The target was an LSM domain-containing protein from Ruminococcus.

Target sequence: MVMKDFAPYFDFETKVKITTADAQSFIGVITGFEDELDTESKKDELELDVGDRYVMIEMPDIVSVEKV

Starting minibinder sequence: SAFPMRITLDDGKISHIIAALAGNILTVTLRKPSGEIEKFDFPVPSDPTEAQVRELASKIVDTLAENLEGIDEDATREKLARKLMRMIFNP

The two are predicted to dock like this:
């Protein structure tokens, strides 16, 4: 998925469920974005606040986003 | 249009912003490491020049630094300004 697919959820409030191609899922608030030029993976990465930590998720690995 | 940004502060703590443009007003929502939220509005000229974009990014960085500890090092300020210019005005 790409940056614009997440645009409805940029508010620091909406919880989302993000599912990755390996069938993992993460629930939290979208808090950030890192451009592929700034990442060690050389891919765009989405940041999710899952309550007790921040999770960085490579955006090409994301298969779905939905509001919780 | 809006986008979120993670800021790593000089002390390693994490802060966040959302920059949202509606009309000629850019609203920057700051989420501090404490979870505290503050909002700042910036006027944006129509079809801004590169110099105007750079000036606006500098004003945003200055405002954030006035309201948040840990945006004092040149490297931190420069990275934040570059990300603002790239994300808002060169998507």

All structures and binding effects described here were computed, not measured, and may be mistaken.

The first variant changed binder arginine 31, on strand 3, to glutamine. The arginine had rested against target Phe12 and formed a salt bridge with target Asp49. Predicted binding deteriorated, and the starting design remained the baseline. The variant could not be placed reliably on the target, perhaps because the shorter, neutral glutamine could not replace the charge pair.

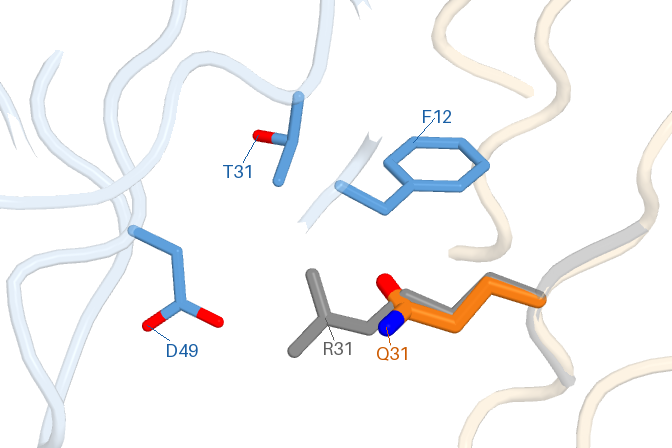
Arginine 31 (gray) to glutamine (orange), overlaid on the earlier pose, with target Phe12, Thr31 and Asp49 (blue). Throughout, dashed lines are the polar contacts of just the one model drawn; only those that persist from model to model count as bonds in the text.

Binder arginine 6 was changed to glutamine, together with isoleucine 18 to leucine. Arg6, on strand 1, had paired with target Glu47, while Ile18, on strand 2, had touched the target loop of Phe10, Asp11 and Phe12. The result was a predicted loss of binding, and neither change was kept. No dependable pose emerged; removal of the salt bridge was a plausible cause but was not isolated.

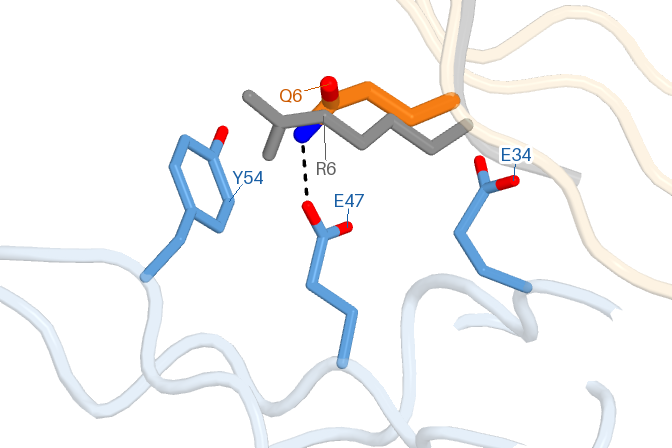
Arginine 6 to glutamine, with target Glu34, Glu47 and Tyr54.

Isoleucine 18 to leucine was next combined with arginine 86 to lysine. On binder helix 2, Arg86 had touched target Asp35 and paired with Asp38. Together, the changes left predicted binding essentially where it was, and the baseline stood. Leu18 still met target Phe10 and Phe12, but Lys86 found no stable partner, and binder Arg82, Lys83 and Met87 also lost interactions. The contacts did not explain why these losses cost so little.

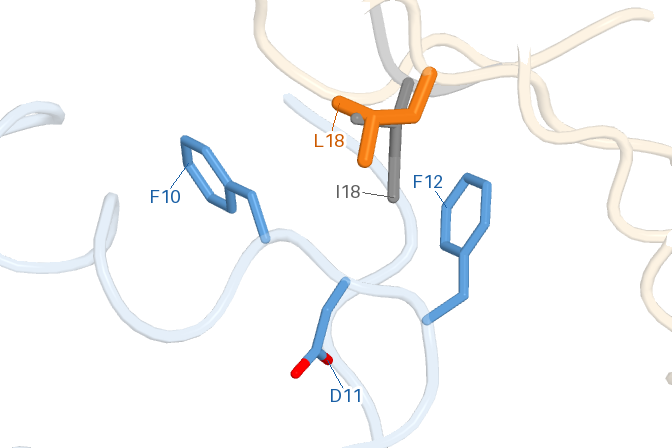
Isoleucine 18 to leucine, with target Phe10, Asp11 and Phe12.

Binder proline 4, which lay on strand 1 against target Phe10, Thr31 and Gly32, was changed to phenylalanine. Modelled binding weakened, so the proline stayed. The variant had no well-defined position on the target, possibly because an aromatic ring was too large for the space that the compact proline filled.

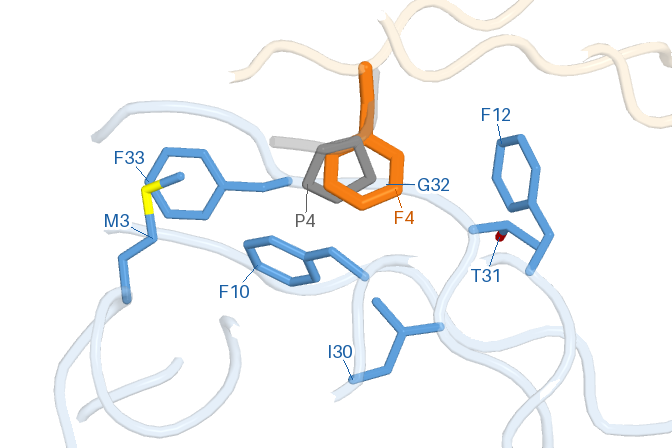
Proline 4 to phenylalanine, with target residues including Phe10, Thr31, Gly32 and Phe33.

Another variant changed binder alanine 2 and arginine 82 to tyrosine. Ala2, on strand 1, had only grazed target Phe10, whereas Arg82, on helix 2, had formed a salt bridge with target Asp38. Taking on both changes cost the binder predicted affinity, and they were dropped. Without a reliable pose, lost charge pairing could not be distinguished from added bulk as the cause.

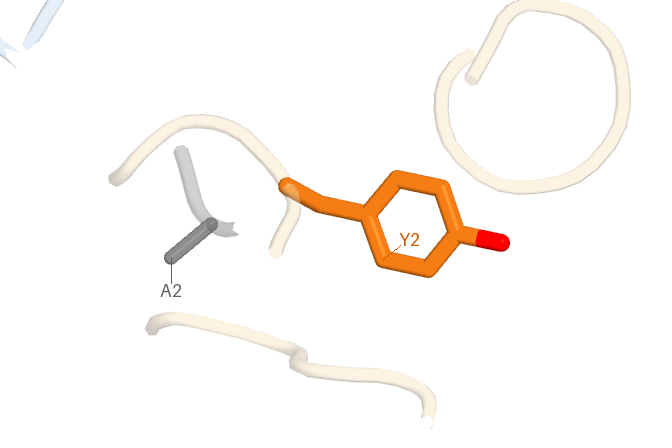
Alanine 2 to tyrosine, with no target residue near enough to be drawn.

Binder phenylalanine 3 was changed to asparagine, and isoleucine 18 to glutamine. Phe3, on strand 1, had leaned on target Met3, and Ile18 on the target loop from Phe10 to Phe12. The pair pushed computed binding downward and was not retained. The bound arrangement was uncertain, but polar amides were probably poor substitutes for hydrophobic side chains facing methionine and phenylalanine.

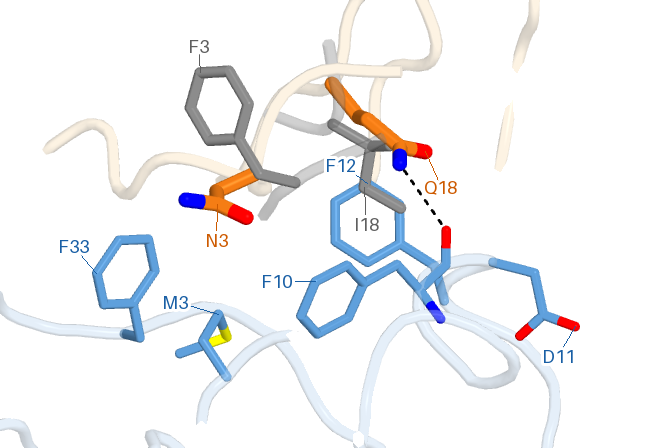
Isoleucine 18 to glutamine and phenylalanine 3 to asparagine, with target Met3, Phe10, Asp11, Phe12 and Phe33.

Binder isoleucine 14 was changed to arginine, and threonine 29 to lysine. Ile14, on strand 2, had contacted target Tyr54, and Thr29, on strand 3, had contacted target Phe12. Predicted binding improved greatly, and this variant became the baseline. Both new residues kept those aromatic partners, while Arg14 added a salt bridge to target Glu47 and Lys29 a hydrogen bond to the backbone of target Asp11. Binder Arg6 also reached target Glu34, and binder Pro4 reached target Phe33. Long side chains with positive tips probably suited a surface mixing rings and acids, although neither change could be credited alone.

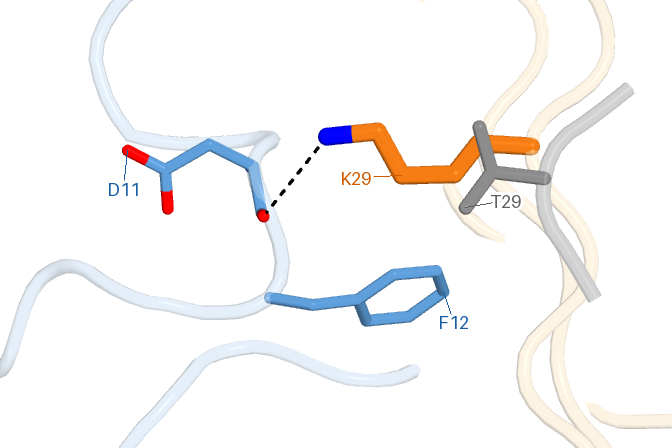
Threonine 29 to lysine, with target Asp11 and Phe12.

Binder arginine 6, now bridging target Glu34 and Glu47, was changed to lysine. The result was a large loss of predicted binding, and arginine was retained. Lys6 touched both glutamates but formed a salt bridge only with Glu34. Positive charge alone therefore seemed insufficient: the broad guanidinium group of arginine can engage neighbouring carboxylates more readily than the single amino group of lysine.

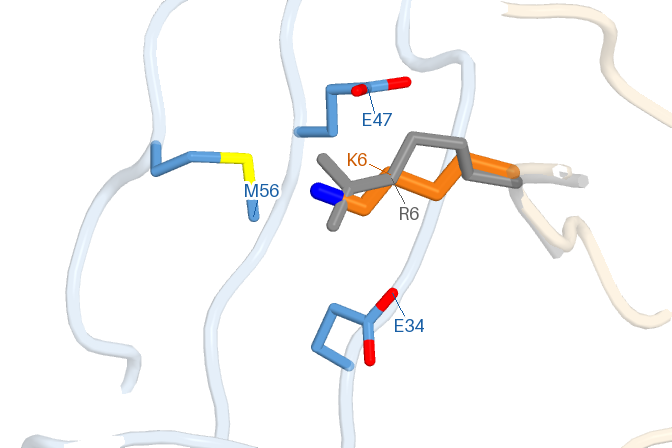
Arginine 6 to lysine, with target Glu34, Glu47 and Met56.

Binder arginine 14 was returned to isoleucine while arginine 31 was changed to tryptophan. The former had engaged target Glu47 and Tyr54, and the latter target Asp49 and Phe12. The combination drove modelled binding sharply downward and was discarded. Ile14 made no lasting contact, and Trp31 stayed against Phe12 without pairing with Asp49. The lost salt bridges were a likely cause, but the share of each change was unresolved.

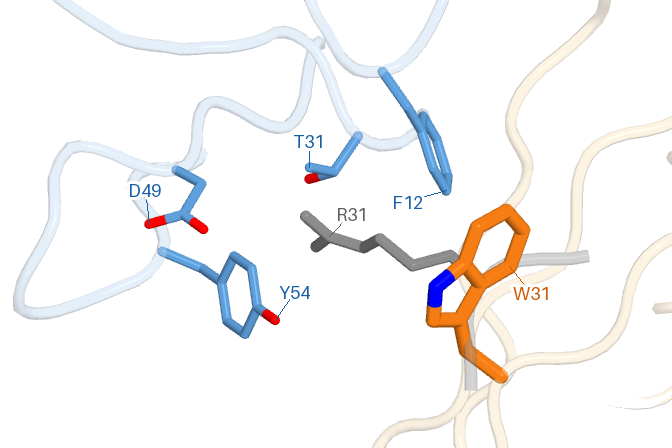
Arginine 31 to tryptophan, with target Phe12, Thr31, Asp49 and Tyr54.

Binder alanine 2 was changed to leucine, along with arginine 6 to glutamine. Ala2 had scarcely reached target Phe10, while Arg6 had paired with target Glu34 and Glu47. Computed binding deteriorated severely, leaving the baseline in place. Leu2 remained marginal, and Gln6 hydrogen-bonded to Glu34 but lost Glu47. Extra packing by binder Phe3 did not compensate. As with lysine, the missing bridge from position 6 to Glu47 was the likeliest explanation.

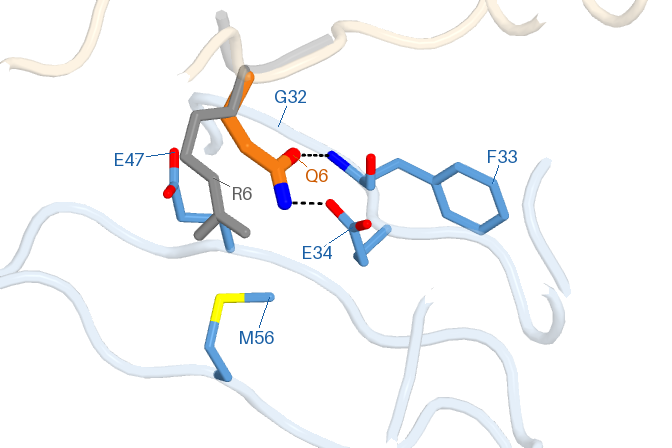
Arginine 6 to glutamine, with target Gly32, Phe33, Glu34, Glu47 and Met56.

Binder methionine 87, which sat on helix 2 against target Phe33, was changed to tyrosine. With this change the binder gained predicted affinity, and the variant became the baseline. Tyr87 lay against target Met3 as well as Phe33 and hydrogen-bonded to Asp35. Nearby, binder Lys79 and Lys83 gained salt bridges to target Glu34 and Asp35, respectively. A ring bearing a hydroxyl appeared to suit this boundary between hydrophobic and acidic surface.

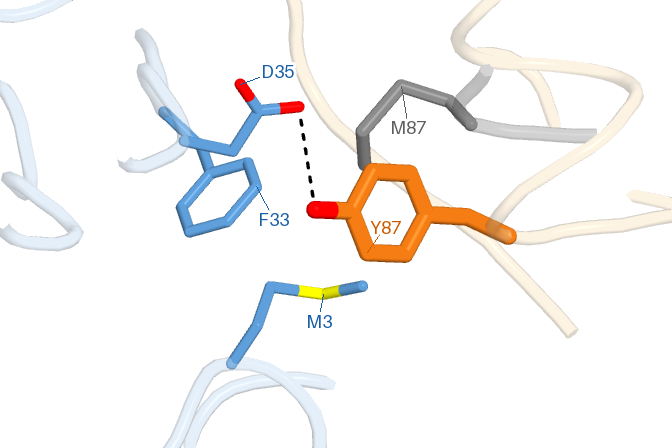
Methionine 87 to tyrosine, with target Met3, Phe33 and Asp35.

Binder alanine 22 was changed to aspartate, and arginine 31 to lysine. Ala22, on strand 2, had no consistent partner, while Arg31 had engaged target Phe12 and Asp49. These changes pushed predicted binding far lower and were not kept. Asp22 likewise had no partner, and Lys31 retained Phe12 but lost the bridge to Asp49; binder Arg6 and Arg86 also lost salt bridges. This suggested that Asp49 was best reached by arginine, although adding negative charge against an acidic target may also have mattered.

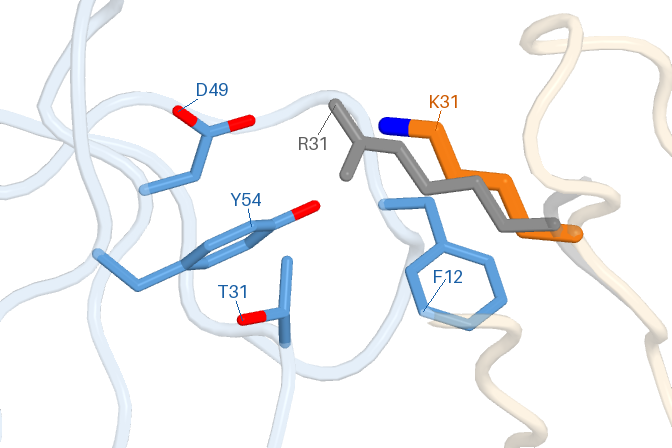
Arginine 31 to lysine, with target Phe12, Thr31, Asp49 and Tyr54.

Proline 91, a loop residue at the binder's C-terminus with no persistent target contact, was changed to glutamine. Predicted binding deteriorated markedly, and the proline was kept. Gln91 did not engage the target either. Packing rearranged along binder strand 1, and the salt bridges of binder Lys79 and Lys83 to target Glu34 and Asp35 disappeared, but no direct contact explained the effect.

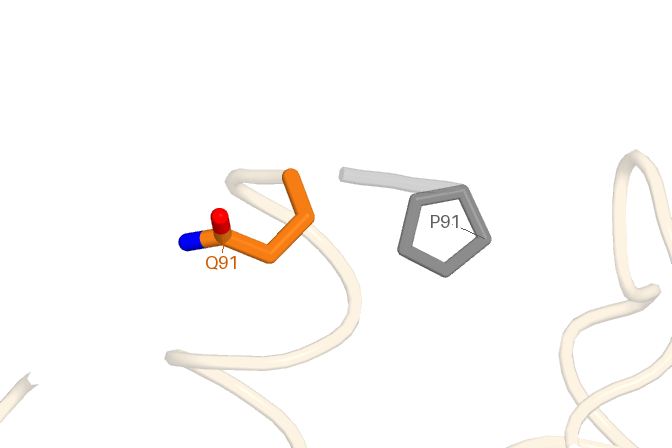
Proline 91 to glutamine, with the old binder overlaid on the new pose and no target residue close enough to be drawn.

Valine 61 was changed to methionine and threonine 63 to valine, both on binder helix 1, where neither had held a contact with the target. The result was a steep loss of modelled binding, and the baseline stood. The new residues also lacked target partners, while contacts shifted elsewhere. Altered packing within the binder was possible, but the cause remained unclear.

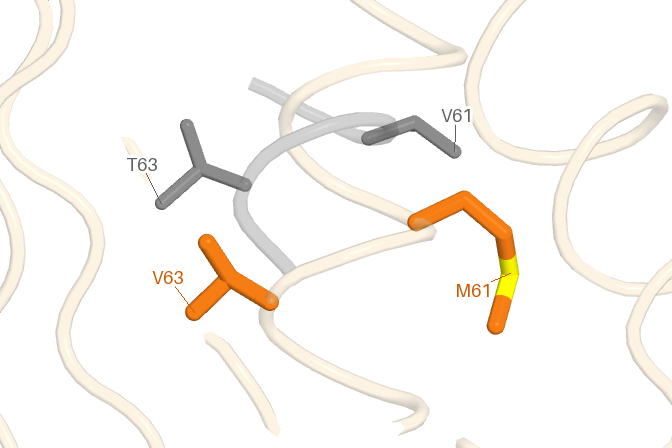
Valine 61 to methionine and threonine 63 to valine, with no target residue within drawing range.

Binder tyrosine 87, which had touched target Met3 and Phe33 and hydrogen-bonded to Asp35, was changed to glutamate. This sent computed binding sharply downward, and tyrosine was retained. Glu87 found no stable contact, and the binder shifted on the target. The change probably both removed useful hydrophobic packing and introduced repulsion from the acidic stretch around target Asp35.

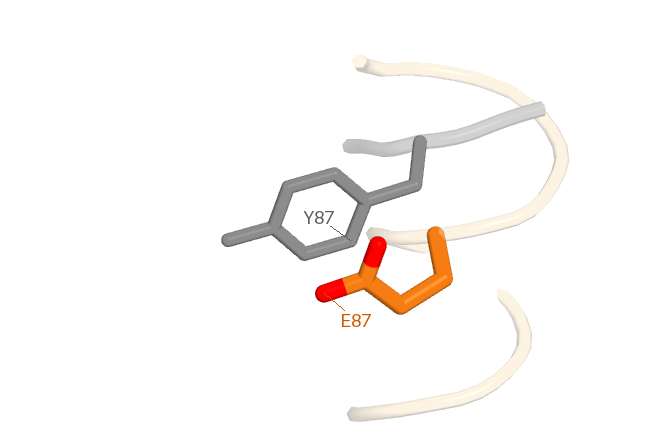
Tyrosine 87 to glutamate, with the old binder overlaid on the new pose and no target residue near enough to be drawn.

Binder arginine 14 was changed to isoleucine, together with lysine 83 to tyrosine. Arg14 had engaged target Glu47 and Tyr54, and Lys83, on helix 2, had paired with target Asp35 and Asp38. Predicted binding improved, and both changes entered the baseline. Ile14 kept the Tyr54 contact, while Tyr83 lay against target Phe33 and Asp35 and hydrogen-bonded to their backbone. These interactions plausibly outweighed the losses, which included the links from binder Arg6 to target Glu34 and binder Tyr87 to target Asp35, but the tyrosine was not tested alone.

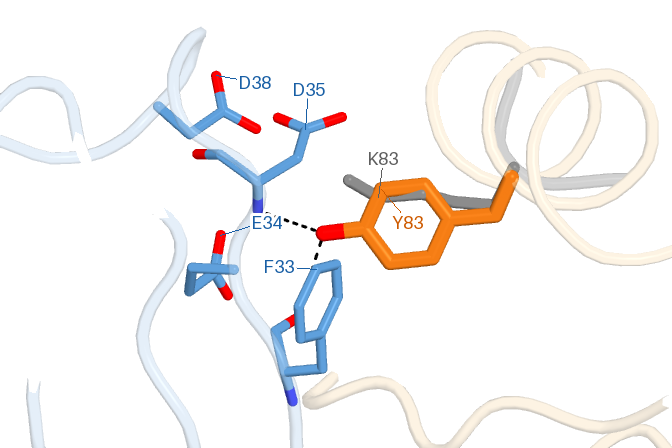
Lysine 83 to tyrosine, with target Phe33, Glu34, Asp35 and Asp38.

This variant was the best overall, with a confidently modelled interface and far better predicted binding than the starting design. It carried threonine 29 to lysine, lysine 83 to tyrosine and methionine 87 to tyrosine.

Final sequence: SAFPMRITLDDGKISHIIAALAGNILTVKLRKPSGEIEKFDFPVPSDPTEAQVRELASKIVDTLAENLEGIDEDATREKLARYLMRYIFNP

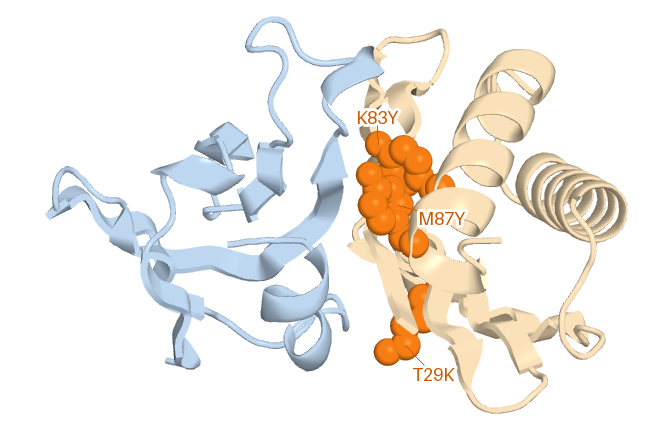
The final complex, with the target in pale blue, the binder in pale orange and side chains differing from the start as orange spheres.

On the binder's strands, the predictions favored arginine at positions 6 and 31, paired with target Glu47 and Asp49. They also favored compact Pro4 against target residues 31 to 33, hydrophobic Phe3 against target Met3, and an aliphatic residue at position 18 beside target Phe10 and Phe12. Binder Lys29 and the unvaried His16 also covered Phe12, while position 14 accommodated either isoleucine or arginine next to target Tyr54. On helix 2, the preferred arrangement was tyrosine at positions 83 and 87 over target Phe33, with binder Lys79, Arg82 and Arg86 facing the target's acidic stretch from Glu34 to Asp38. The predictions argued against replacing Arg6 or Arg31, even with lysine, and against a bulky ring at position 4, polar amides at positions 3 and 18 together, or an acid at position 87. They also favored preserving Pro91 and the Val61 and Thr63 pair, despite their lack of direct target contacts.